# A helical minibinder against a bacterial four-helix bundle protein

The binder covered a mostly helical face of its target, a bacterial four-helix bundle protein. Aromatic and aliphatic side chains shared this surface with charged ones, offering both hydrophobic packing and salt bridges.

Target sequence: MITSFKYLKVWERADQLAHKIFDMTEAFPKVYLYDLVSQLRRAALSIPTNIAEGCASVHSSEFLQFLNIARRSLSETQYLVGFAFRRQLIQQAELLELESLFIEISKMLNSLMASIRRKKRPLSSLPLTTQHLTLPPG

Starting binder, 83 residues: DDDDDDDDDDEEEEEEEEEEDSEEELELLIEILKETIEALERPLEKLRSSPDAGDEDVQYFISHIRMFLSFMKRLLREAEAAQ

All structures and binding effects described here were computed, not measured.

Binder helix 1 initially ran past target K30, Y34, S38 and R42 to A56, forming salt bridges from binder E35 to target R42 and from binder R42 to target E53. Helix 2 set F61, H64, I65 and F68 around target W11 and continued toward target H19 and F22. Each mutant was made from, and compared with, the best design so far, called the template.

## The middle of helix 1

I32D reduced predicted binding. Binder I32 had rested against target S38 and R42, and the mutant could not be placed reliably on the target. An aspartate might seem a natural partner for arginine, but this site probably needed a nonpolar side chain against the arginine's aliphatic stem, where a partly buried carboxylate would be costly.

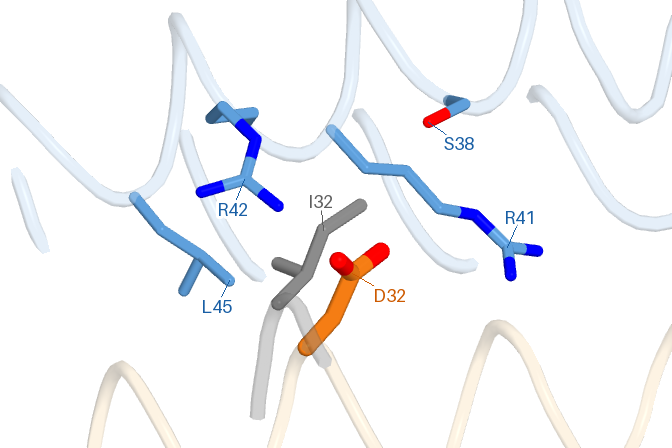
I32D beside target S38, R41, R42 and L45, with the old side chain in gray, the new one in orange and target residues in blue. In every panel, a dashed line is a polar contact in that particular model; only those that persist from model to model count as bonds in the text.

E31R+R42K ranked worse than the template. Binder E31 had only grazed target R42, whereas binder R42 had been paired with target E53. Lysine kept the positive charge but has less reach and fewer hydrogen-bond donors than arginine. No dependable complex emerged, and the pair alone could not show which mutation was responsible.

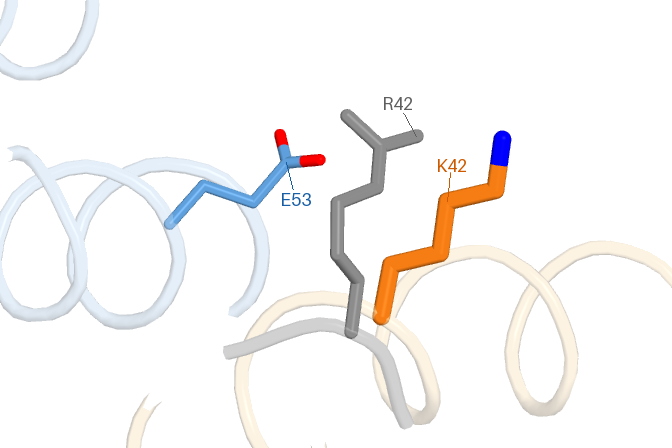
The binder's R42K mutation next to target E53.

E31R by itself also lowered predicted affinity, and the binding mode was again uncertain. Although binder E31 had hardly touched target R42, reversing its charge probably introduced repulsion, which acts beyond direct contact. This mutation could have accounted for the preceding result, so the effect of R42K stayed unresolved. The starting design remained the template.

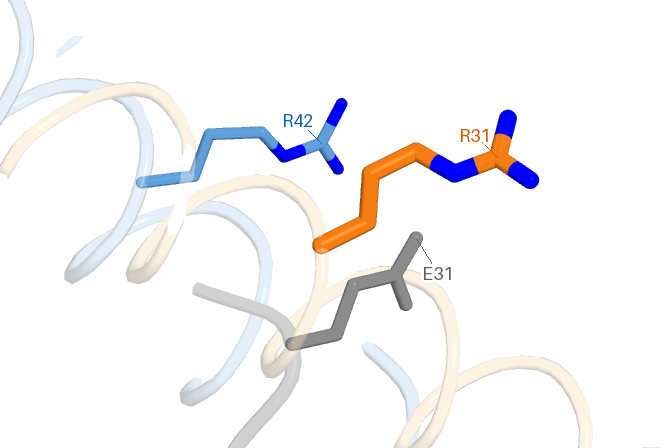
E31R on the binder, shown with target R42.

## Helix 2 around target W11

H64R+L75E greatly improved predicted binding and became the template. Binder H64 had lain against target L8, W11 and E12. The arginine kept the packing on W11 and E12 and added salt bridges to target E12 and D15, while binder E75 no longer held the contact that L75 had made with target F22. Elsewhere, binder D57 and Y60 gained hydrogen bonds to target S4 and E12, respectively, and binder F61 reached target A52.

Arginine suits a site where an indole ring adjoins acidic side chains, since it can lie along the ring while pairing with the carboxylates. That made H64R the likelier source of the gain, although neither mutation was tested alone.

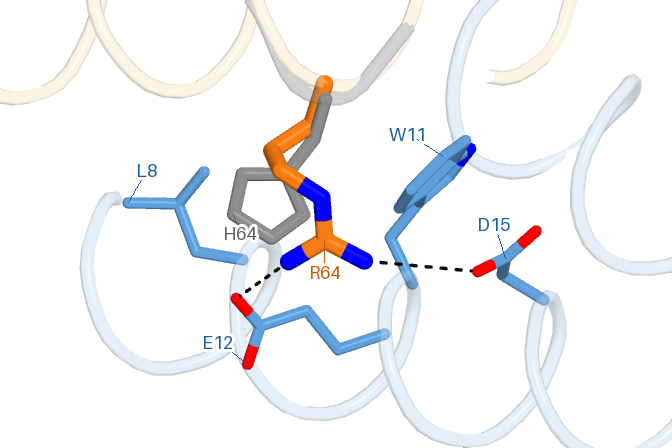
H64R among target L8, W11, E12 and D15.

With R64H+I65F, predicted affinity was much lower. No trustworthy pose was obtained, but restoring histidine presumably gave up the salt bridges to target E12 and D15. Phenylalanine also added bulk where binder I65 had fitted against target W11, so either change could have contributed.

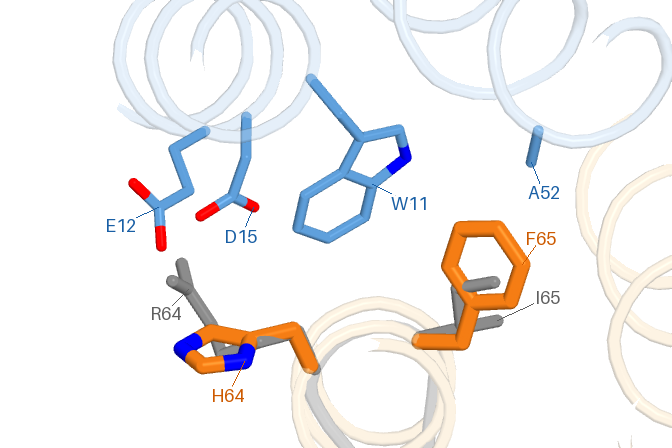
R64H+I65F laid onto the template's pose, with target W11, E12, D15 and A52.

I65Y was predicted to be strongly deleterious. Here binder R64 was intact, yet replacing the isoleucine against target W11 was enough to leave the complex poorly defined. The space probably could not accommodate an aromatic ring, which would also fit the result for the mutant containing I65F.

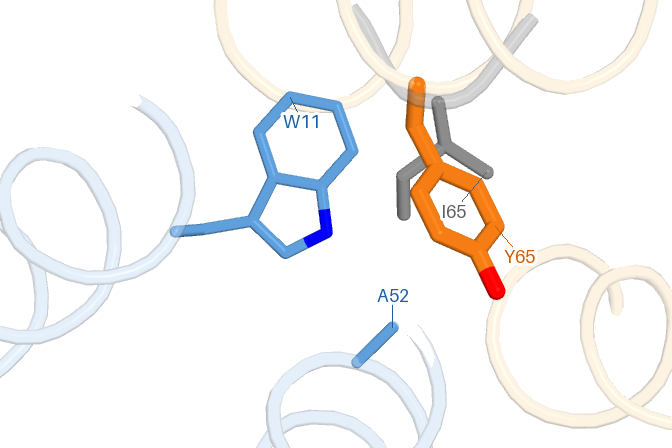
I65Y superimposed on the template's pose, near target W11 and A52.

A39G+F61Q ranked far worse. Binder F61 had nestled among target Y7, L8, W11, A52 and C55, while binder A39 had only brushed target T49 and E53. The mutant had no convincing placement. Glutamine was probably a poor substitute for a ring in that largely nonpolar pocket, but glycine may also have destabilized helix 1, and the effects were not separated.

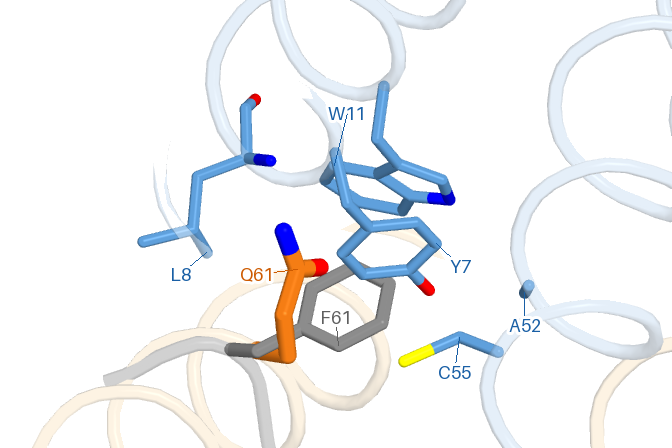
F61Q surrounded by target Y7, L8, W11, A52 and C55.

## Target R42 and the target's N-terminal end

Predicted binding was sharply reduced by E35R+V58K. Binder E35 had formed the salt bridge to target R42, and binder V58 had made only glancing contact with target Y7. Setting arginine opposite arginine was a plausible cause, though the lysine could also have contributed, and there was no reliable structure to help distinguish them.

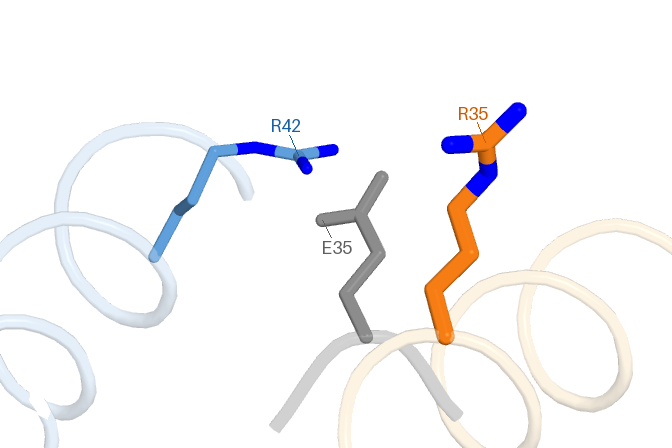
E35R overlaid on the template's pose, with target R42.

D57E gave higher predicted affinity and was carried forward. The glutamate kept the hydrogen bond to target S4 and also packed against that serine, suggesting that the extra methylene gave useful reach without changing the charge. Farther away, binder E75 came into contact with target F22 and binder T36 lost its packing on target L45, so the benefit may not have been entirely local.

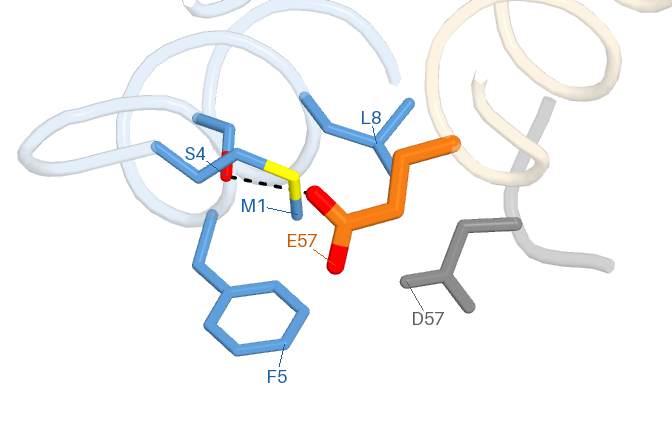
D57E near target M1, S4, F5 and L8.

## The patch around target L45

F71W ranked better and joined the template. Binder F71 had touched target H19 and F22, and the larger indole retained both while extending to target A18 and L45. It probably filled this largely hydrophobic patch more completely. The gain came even though binder F68 lost contact with target A18 and binder E57 lost its hydrogen bond to target S4.

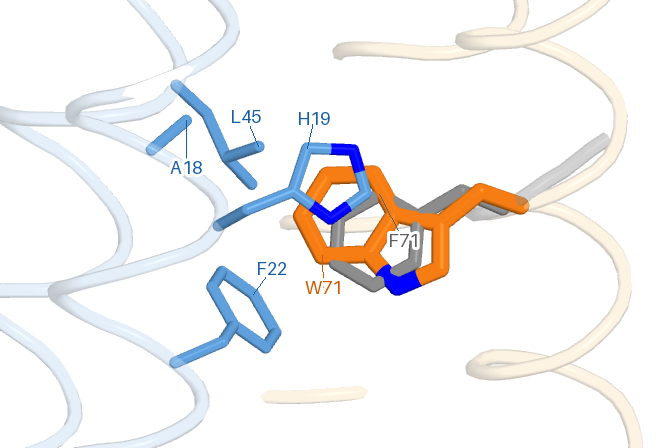
F71W with target A18, H19, F22 and L45.

T36M+F68I lowered predicted affinity by a wide margin. Binder F68 had spanned target W11, L45 and P48, whereas binder T36 had been in only marginal contact with target L45 and T49. The mutant's position on the target could not be established. Isoleucine may have left a gap and methionine may have crowded its neighbours, but this pair could not apportion the loss.

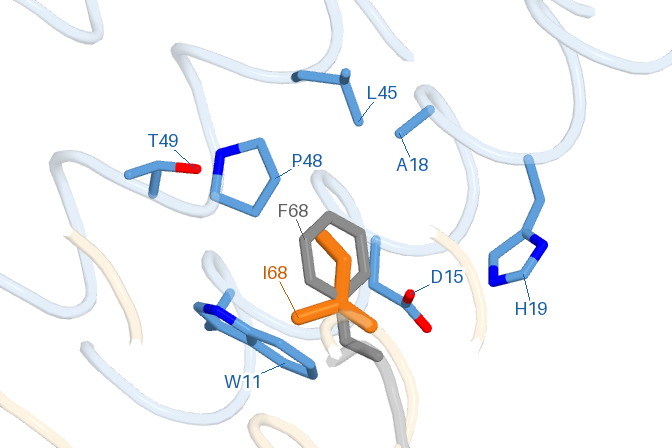
F68I placed on the template's pose, with nearby target residues including W11, L45, P48 and T49.

## Helix 1 near target Y34 and A52

E25Y+P43A was predicted to be beneficial, and both mutations entered the template. Binder E25 had leaned on target Y34. The tyrosine spread across target L33, Y34, V37 and S38 and hydrogen-bonded to target R41, making use of both its ring and its polar tip. Binder A43 kept the proline's contacts with target A52 and E53. In addition, binder E24 and L28 gained packing on target Y34, as did binder A39 on target E53.

The broader footprint of tyrosine offered one explanation, and removal of a proline from within helix 1 offered another. Neither was isolated.

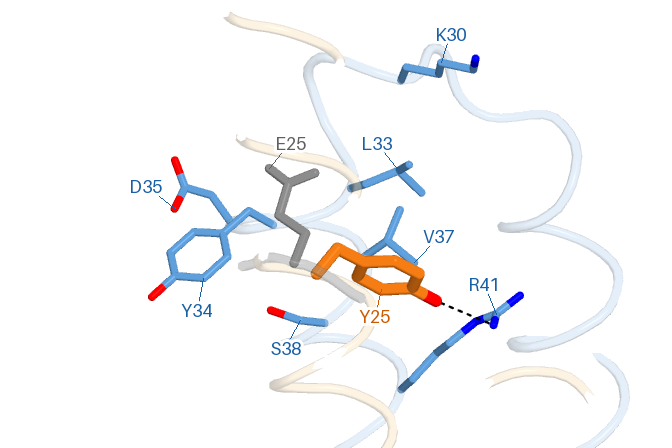
E25Y alongside target L33, Y34, V37, S38 and R41.

## Between target W11 and L45, and along helix 1

For F68E, predicted binding was reduced. The glutamate still touched target W11 but exchanged target L45 and P48 for D15 and H19. It hydrogen-bonded to that histidine while bringing its negative charge close to the aspartate. Binder I65 also lost target W11, binder W71 lost target A18 and binder Y25 lost target Y34, although binder T36 picked up target T49. Repulsion and poorer nonpolar packing probably outweighed the new hydrogen bond.

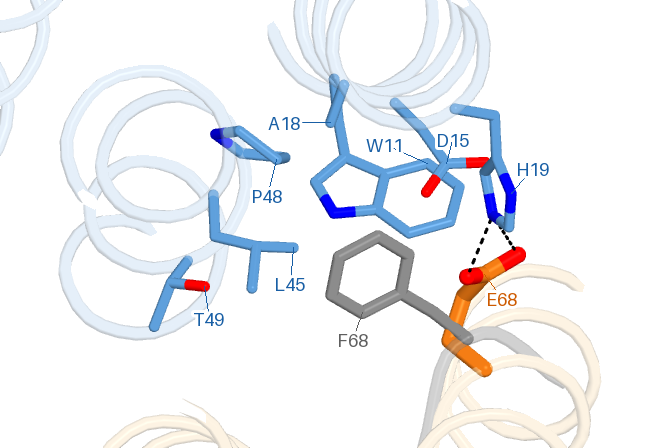
F68E amid target W11, D15, H19, L45 and P48.

The V58I+F68V mutant ranked worse. Binder residue 58 stayed at the fringe of target Y7, whereas valine at 68 held on to target W11 but no longer reached L45 or P48. Binder I65 lost its packing on target W11, and binder W71 drew away from target A18 and L45. A new contact between binder T36 and target T49 apparently did not compensate. Valine seemed too short for the site, though V58I was not tested separately.

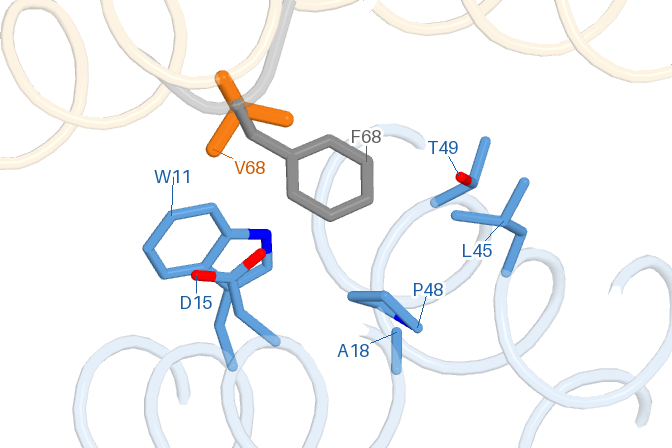
F68V shown with target W11, A18, L45, P48 and T49.

On its own, F68I was predicted to be deleterious. Like valine, isoleucine kept only target W11, and the same contacts shifted at binder T36, I65 and W71. Hydrophobicity thus appeared insufficient when the side chain was short and β-branched. The loss was milder than with T36M+F68I, hinting at a cost from T36M, but the template had changed in between.

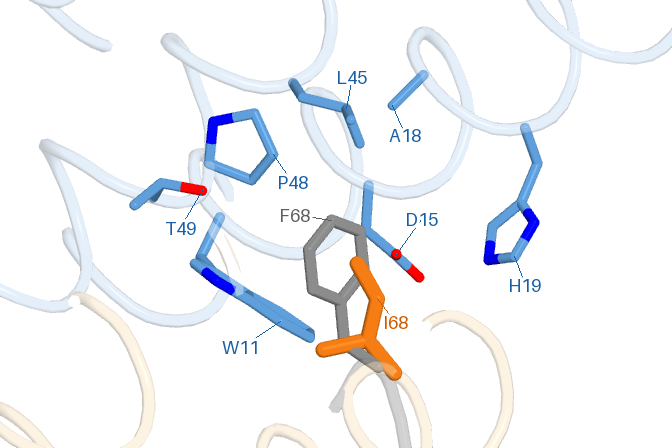
F68I in the vicinity of target W11, A18, L45, P48 and T49.

L28F+E35Y left predicted binding essentially unchanged and was not adopted. Binder residue 28 moved from target Y34 and S38 to target S38 and R42. Tyrosine at 35 gave up the salt bridge to target R42 without finding a stable partner, and binder Y25 lost contact with target Y34. Either the salt bridge contributed little, or the phenylalanine's packing on the same arginine made up for it.

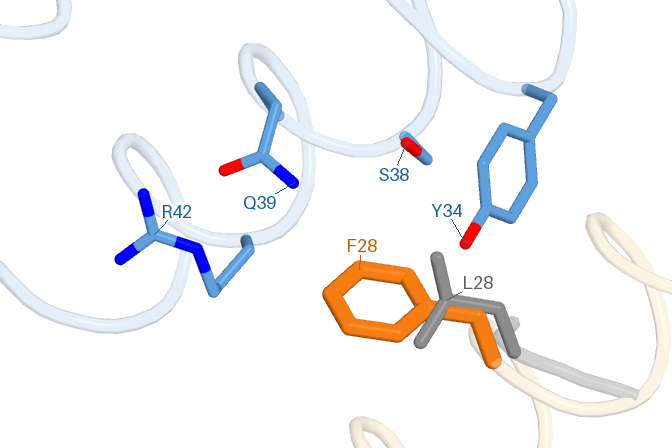
L28F beside target Y34, S38, Q39 and R42.

F68M was predicted to be about neutral, so the template kept its phenylalanine. Methionine retained target W11 and P48 and lost L45, with no changes in contacts elsewhere. Its long, flexible, nonpolar side chain probably reached where valine and isoleucine could not, suggesting that length and shape mattered more here than aromaticity.

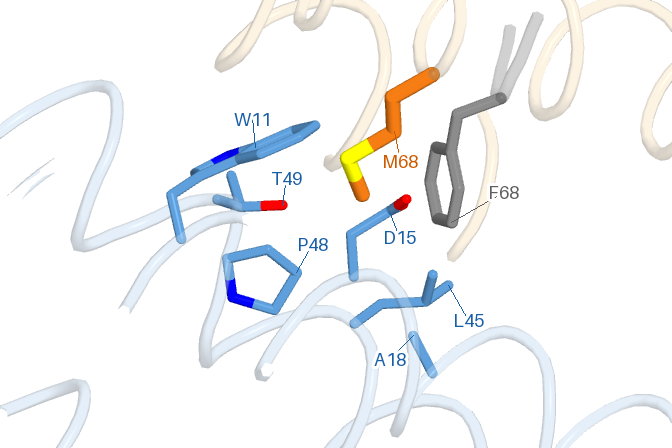
F68M with target W11, L45 and P48 among the residues drawn.

## The interface as a whole

The best design was E25Y+P43A+D57E+H64R+F71W+L75E. It ranked far better than the starting binder, and its interface was predicted with confidence.

Final binder: DDDDDDDDDDEEEEEEEEEEDSEEYLELLIEILKETIEALERALEKLRSSPDAGDEEVQYFISRIRMFLSWMKRELREAEAAQ

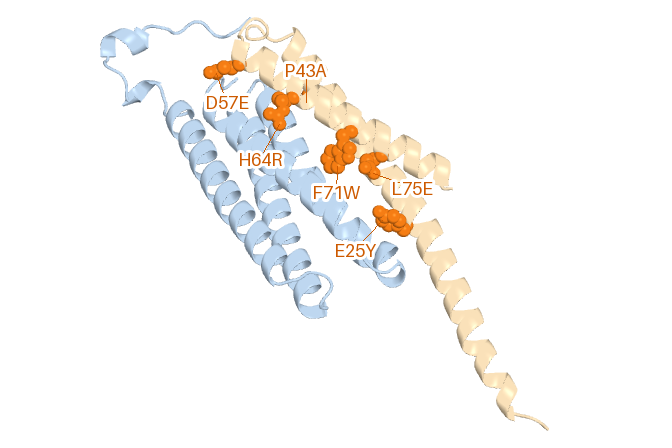
The final complex, with the target in pale blue, the binder in pale orange and side chains that differ from the start as orange spheres.

On helix 2, the predictions favored a closely fitted nonpolar surface around target W11 and L45. This meant a compact isoleucine at binder position 65, a long hydrophobic residue such as phenylalanine or methionine at 68, and tryptophan at 71. The favored designs also had phenylalanine at 61 and arginine at 64 facing target E12 and D15, although the evidence for those came from paired mutations. At the edge, glutamate was preferred to aspartate at binder position 57.

On helix 1, the predictions favored keeping isoleucine at binder position 32 against target S38 and R42, and combining tyrosine at 25 with alanine in place of proline at 43. The salt bridges from binder E35 and R42 persisted, but neither was shown to be essential.

The changes they disfavored in the binder were an acidic residue at 32 or 68, an aromatic ring at 65, a short β-branched side chain at 68, and a positive charge near target R42, at position 31 and possibly at 35.